Q: How does the starting design sit on its target, a YdhG-like domain-containing protein from Bacteroidota?

Target: MSKSTDSNSIAIDKYLESLPEQQRIALEKLRQTIKEIVPEAQEVISYQMPAYKYHGMLVGFAAFKNHCSFFPWNSKTVEQFKEELKDFSLSKGTIRFTPEKPIPEALLKKIIEARMNDNLSKSKNS

Starting antibody Fv: VH: QVHLQQSGAELLRPGTSVKMSCKASGYTFTDYVIGWTKQRPGHGLEWIGDIIIEDGIINYNEKFKGKATLTADKSSSTAYMQFSSLTSEDSAIYYCARKPFYVDDDDEYIYWGQGTSVTVSS VL: DIILTQDELSNPVTSGESVSISCRSSKSLDDPMGLTELNWFLQRPGQSPQLLIYLVSNRASGVSDRFSGSGSGTDFTLEISRVKAEDVGVYYCQQTTQTPPTFGGGTKLEIK

Predicted starting complex, target first:
Amino acid sequence: MSKSTDSNSIAIDKYLESLPEQQRIALEKLRQTIKEIVPEAQEVISYQMPAYKYHGMLVGFAAFKNHCSFFPWNSKTVEQFKEELKDFSLSKGTIRFTPEKPIPEALLKKIIEARMNDNLSKSKNS
Amino acid sequence: QVHLQQSGAELLRPGTSVKMSCKASGYTFTDYVIGWTKQRPGHGLEWIGDIIIEDGIINYNEKFKGKATLTADKSSSTAYMQFSSLTSEDSAIYYCARKPFYVDDDDEYIYWGQGTSVTVSS
Amino acid sequence: DIILTQDELSNPVTSGESVSISCRSSKSLDDPMGLTELNWFLQRPGQSPQLLIYLVSNRASGVSDRFSGSGSGTDFTLEISRVKAEDVGVYYCQQTTQTPPTFGGGTKLEIK
């Protein structure tokens, strides 16, 4: 494993360690879920947020003062799942949640798999 | 039509500060990133920083940390950059640019403002 | 920081000719799980920069098919066919693959 890959994972460790306990626990679980779904994804820091590359930018997450955000990085993906996400606060490419009301793991899997397919489709055509 | 209108030229004294503006129109301001770039004659182009408008997250070039302050006002669709402790090396043209944020922003097209000329007289 | 080096064109270009502009990166811009984010901009005299090419080879909306980009690793090229008077200006490559984003020093195109 290269030192640069380890560097990014260490930076994400430090990001998570800096958070209030409830957010840290919720985002550590989200990080683990992403790694289980896409073990080949590269962990990076992007826009000072934990993020994942898989044939391009895949997903990311961040903590804010009063909520957490999950970034599918694709506006059409949020649109696609808006019925299943009706109880969450949304913006164009952001799903907001809290430690008390996380995004269900089955839904996360569907969203992440949709993003993987989008990236593979674009990589093949470029 | 996407348009970025920057504030007018500034003539300033060393040691002062300046706050320049970049007013966006023709698109949803909160959906994109505004980036700032410095151009000095003979020195090319230098990235200063980006602000993610929706979330207020700011990434600075290390060279400009403590020097530049990026802010935005969602209600007026305006991004701002403030430079402090001005010196003659800060004399430049400063551009704002709208940058895609999401991977399905298919254009990958960057729209630039017309630039703000800053002159710091000794 | 990634340094992008652009060579100068040795002479003004004759209208109607083709020209190649090079951009060399101090580190490979290949990204196994990402995309190669190498862009090209034109700055015409007295104007702000204009995006021509993104992700090595994709033309921005409204950009003439006379412009094409190519390359990988550390070596990238912008090709301009049938050069016109409106193509005069300074061409900059830019990488955004790694932070901080950096620009090349620019290549000035003049027509004789």

A: With each chain numbered sequentially, heavy CDR-H3 lies against target W73, N74, S75 and K92. CDR-H2 meets target Y47, M49, F64 and R96, while light CDR-L1 contacts target Q42 and K53 through G56. All structures and all changes in affinity described here are computed estimates, not measurements.

Q: What do heavy I58K and light L35E do?

A: Predicted affinity increases, and this becomes the working design. Heavy 58, in CDR-H2, keeps its backbone hydrogen bond to target Q48, while light 35, in CDR-L1, stops packing on target G56. Heavy Y102 gains a hydrogen bond to target T94, and heavy F101 loses one to target W73. Neither mutation can be credited alone.

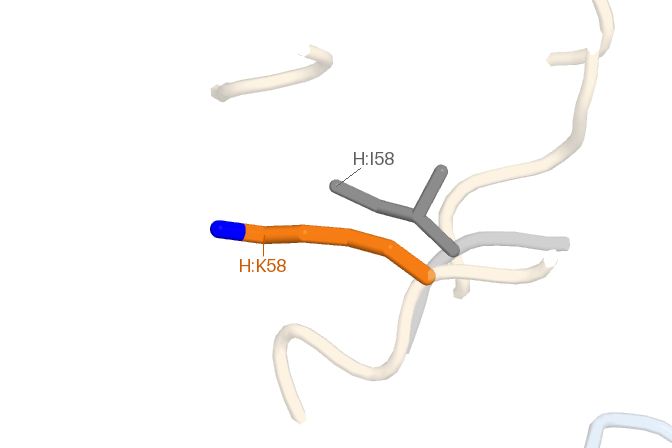
Heavy I58K, with the old side chain gray and the new orange; target residues, blue in close-ups, are too distant to appear here. Each close-up shows one of several predicted models, with close polar atoms joined by dashes; some don't hold up in repeat predictions, and the text doesn't count them.

Q: And heavy F101L with Y102S, in CDR-H3?

A: They bring a large predicted loss. Heavy F101 packs on target Y47, M49 and W73, but leucine reaches only W73. Serine bonds to the W73 backbone, giving up tyrosine's contacts with target K92, G93 and T94. Smaller side chains probably leave this surface underfilled.

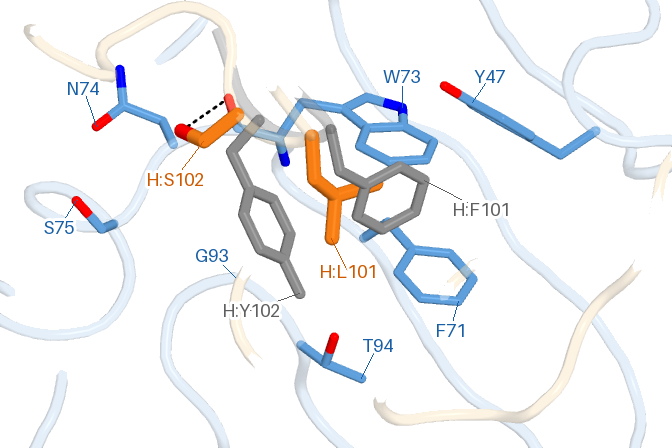
Heavy F101L and Y102S near target Y47, W73 and T94.

Q: How does heavy D104N fare?

A: It is predicted to be very damaging. Aspartate hydrogen-bonds to target S75 and the backbone of helical S75 and K76, whereas asparagine turns to target N119 and K122. The sizes are similar, so the charged carboxylate probably matters for accepting those bonds.

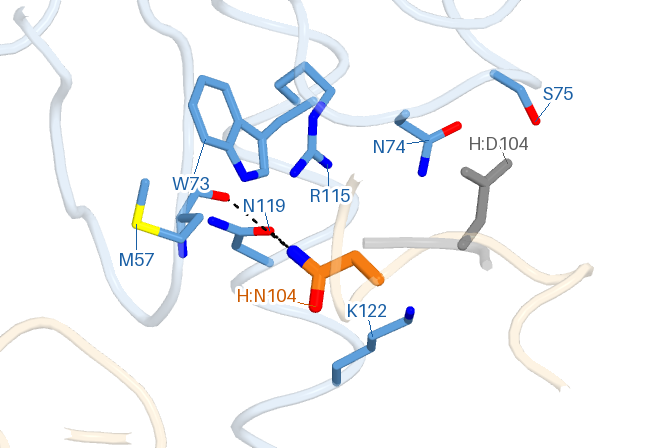
Heavy D104N near target S75, N119 and K122.

Q: What about heavy Y102K and D105E?

A: Predicted affinity decreases sharply. Lysine only grazes target W73 and G93, and glutamate trades a salt bridge with target K92 for one with K122. Neighboring heavy V103 also loses its backbone bond to W73. A flexible chain may substitute poorly for a flat ring.

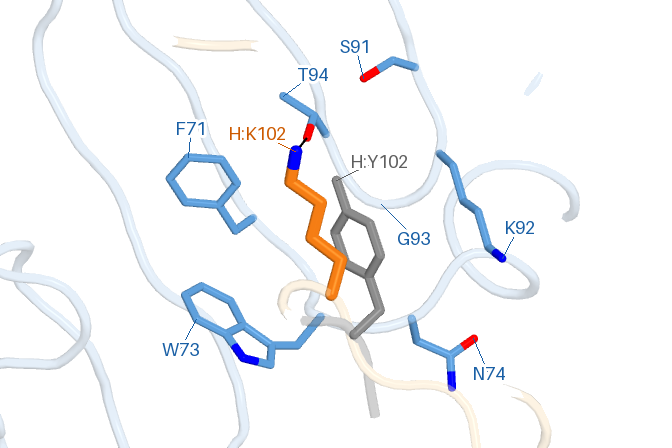
Heavy Y102K near target W73, K92 and G93.

Q: Next, heavy V33G with K58R?

A: This variant is a poorer predicted binder. Glycine removes the CDR-H1 side chain that packs on target Y47, and arginine loses the backbone bond to target Q48. Heavy K99 picks up contact with Y47, apparently without compensating.

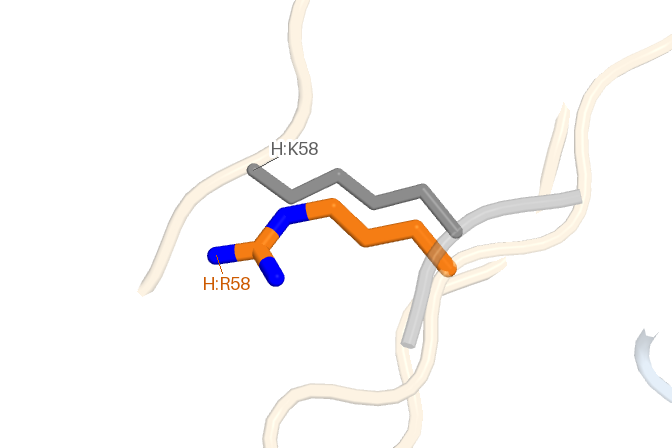
Heavy K58R, with no target residue close enough to draw.

Q: Heavy V33H with E54G?

A: The predicted loss is large. Histidine scarcely meets target Y47, and glycine gives up the CDR-H2 salt bridge to target R96, although heavy D55 takes it over. Neither glycine nor histidine reproduces valine's packing, suggesting that heavy 33 suits a compact hydrophobic group.

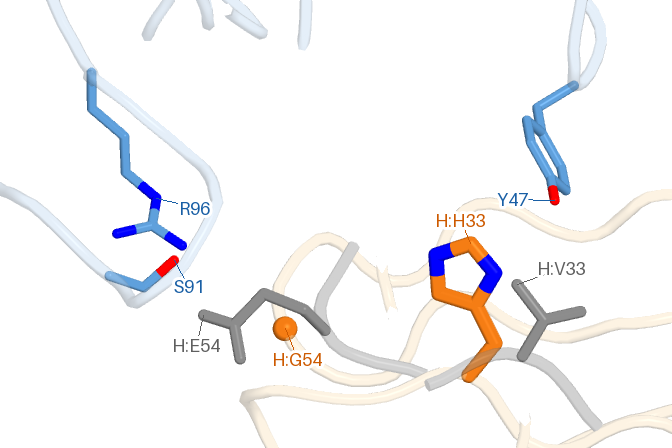
Heavy V33H and E54G near target Y47, S91 and R96.

Q: What happens with heavy Y102T and D104Q?

A: Predicted affinity falls steeply. Threonine makes new contacts with target F71 and N74 but leaves W73 and T94. Glutamine packs on W73 instead of bonding to target S75. As with asparagine, a neutral amide fails to keep aspartate's bonds.

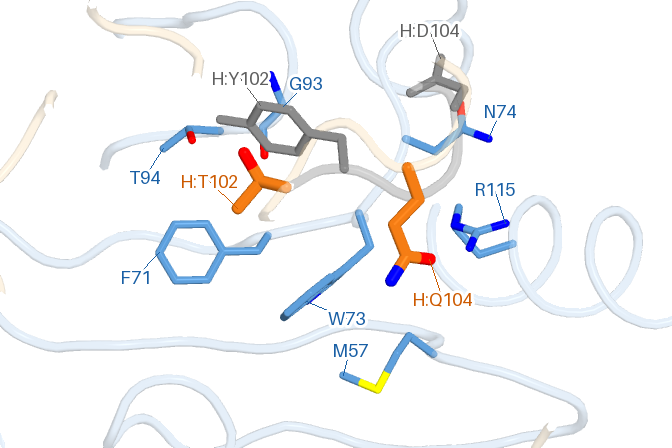
Heavy Y102T and D104Q near target F71, W73 and N74.

Q: And heavy D55S with light M33T?

A: The pair is predicted to be damaging. Heavy S55 still packs on target F64. Light T33 loses methionine's packing on target E40 and Y54 and its backbone bonds to Y54 and H55, so the shorter CDR-L1 side chain is the likelier cause.

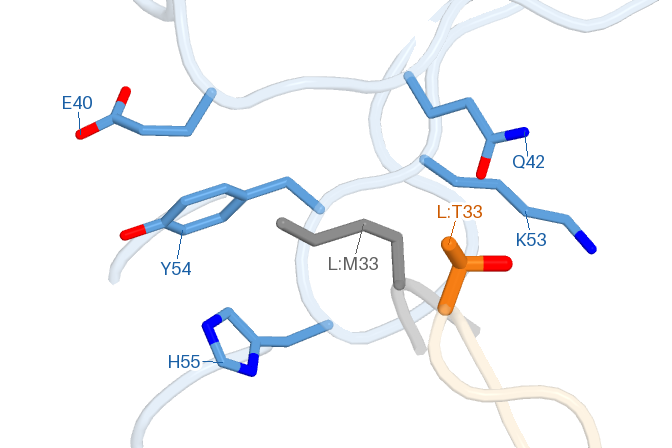
Light M33T near target Q42, K53 and Y54.

Q: What follows from heavy Y102L and V103I?

A: A much poorer predicted binder. Leucine retains only target W73. Isoleucine loses valine's backbone bond to W73 and its packing on target M57. Hydrophobic character alone seems insufficient here; shape probably matters too.

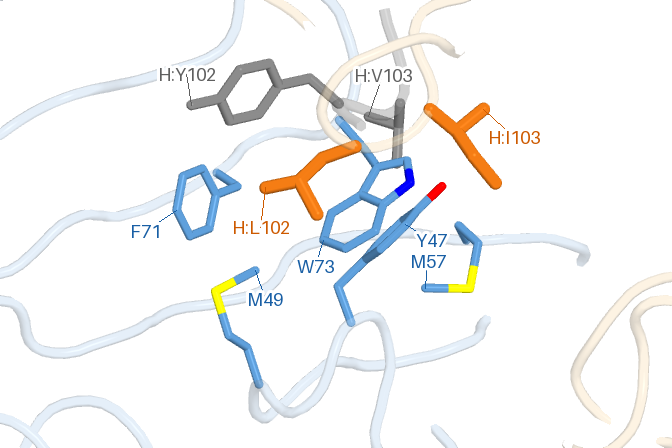
Heavy Y102L and V103I near target M57 and W73, with the old binder laid onto the new pose.

Q: Heavy F101P with Y102F?

A: Predicted affinity decreases greatly, and the pose shifts. Heavy F102 takes over target Y47, M49 and W73, which proline abandons, but no longer contacts target G93 or T94. With so much rearranged, the role of tyrosine's hydroxyl cannot be isolated.

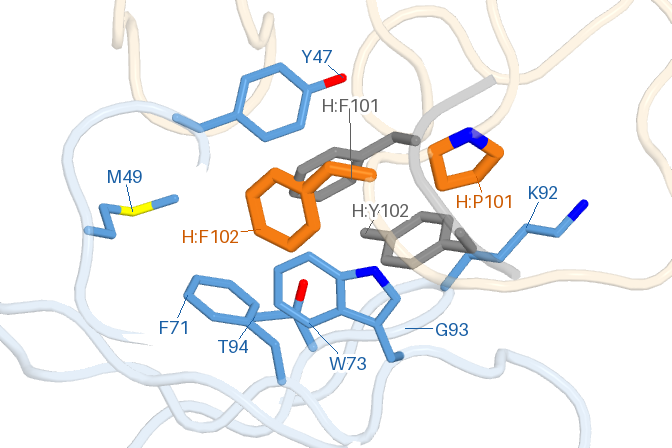
Heavy F101P and Y102F near target Y47, M49 and W73.

Q: How about heavy I52V and light T36I?

A: They give a predicted gain and join the working design. Valine, in CDR-H2, still packs on target Y47, and light 36 has no steady target contact before or after. Heavy E54 gains a hydrogen bond to target S91, perhaps through a subtle loop adjustment, but either mutation could be responsible.

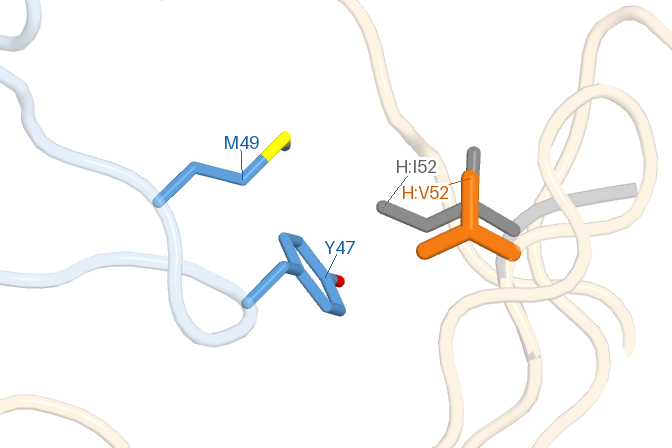
Heavy I52V near target Y47 and M49.

Q: Heavy D31E with light P32Y?

A: These are predicted to be tolerated, with about the same affinity, and are not kept. Heavy 31, in CDR-H1, stays acidic and packs on target K92 either way. Light Y32 merely brushes target E40 and Q42, which proline does not engage.

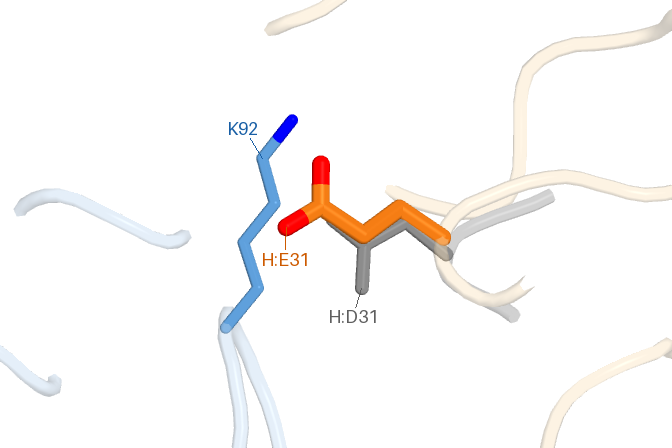
Heavy D31E near target K92.

Q: And heavy I57V with light M33N?

A: Together they are predicted to be strongly damaging. The shorter valine, in CDR-H2, loses target M49 and F64. Asparagine hydrogen-bonds to target Q42 but stops packing on K53 and Y54, and heavy V103 loses its hold on target W73. Reduced hydrophobic coverage is a plausible cause.

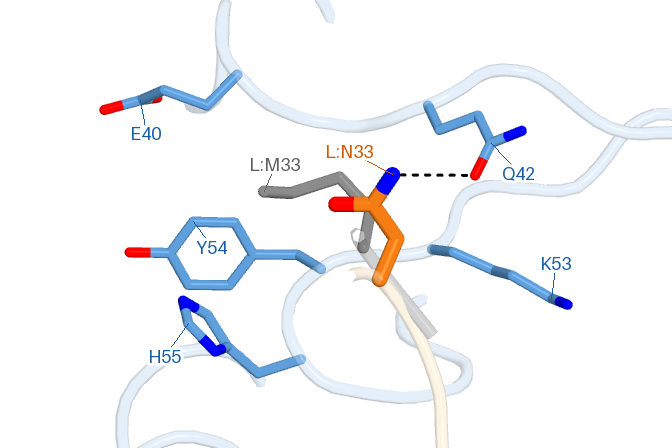
Light M33N near target Q42, K53 and Y54.

Q: What does heavy E108R do?

A: It is predicted to be advantageous and is carried forward. Neither side chain steadily contacts the target. However, heavy D107 gains a salt bridge to target K92, heavy I57 packs on target Q48, and light E35 on target G56. Reversing a charge in the acidic CDR-H3 may ease internal repulsion and help position the loop.

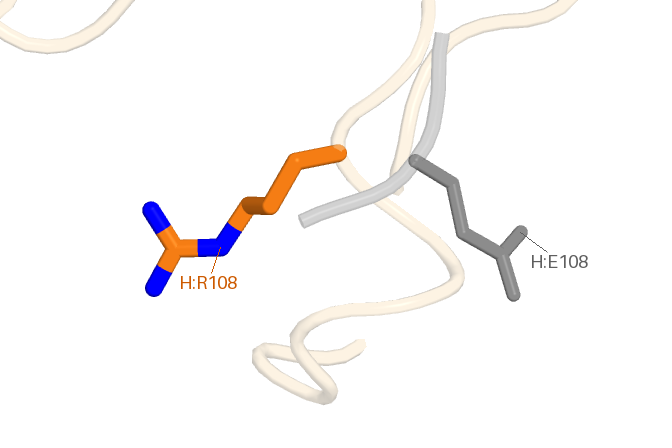
Heavy E108R, with no target residue close enough to draw.

Q: Which design is best overall?

A: The one carrying heavy I52V, I58K and E108R with light L35E and T36I. It is a far better predicted binder than the start, with a confidently modelled interface.

Final design: VH: QVHLQQSGAELLRPGTSVKMSCKASGYTFTDYVIGWTKQRPGHGLEWIGDIVIEDGIKNYNEKFKGKATLTADKSSSTAYMQFSSLTSEDSAIYYCARKPFYVDDDDRYIYWGQGTSVTVSS VL: DIILTQDELSNPVTSGESVSISCRSSKSLDDPMGEIELNWFLQRPGQSPQLLIYLVSNRASGVSDRFSGSGSGTDFTLEISRVKAEDVGVYYCQQTTQTPPTFGGGTKLEIK

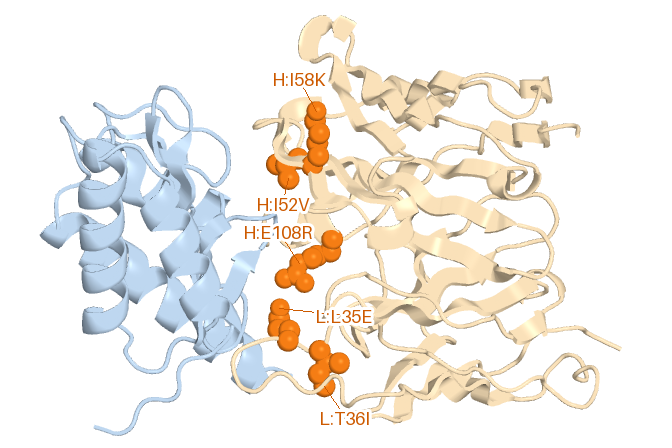
The final complex, with the target pale blue, the binder pale orange and changed side chains as orange spheres.

Q: What does this target want from a binder?

A: The predictions favor aromatic heavy F101 and Y102 around target W73, heavy V103 bonding to that residue's backbone, and a carboxylate at heavy 104 facing target S75. They also favor hydrophobic heavy V33 and V52 on target Y47, heavy I57 on target M49 and F64, and long, flexible light M33 along target K53 and Y54. Acidic heavy E54, heavy D107 and light D31 complement target R96, K92 and K53, respectively.

They disfavor replacing the CDR-H3 aromatics, neutralizing heavy D104, or shortening heavy I57 and light M33, although among these only D104 is changed in isolation. The predicted gains come from peripheral or conservative mutations that leave this core in place.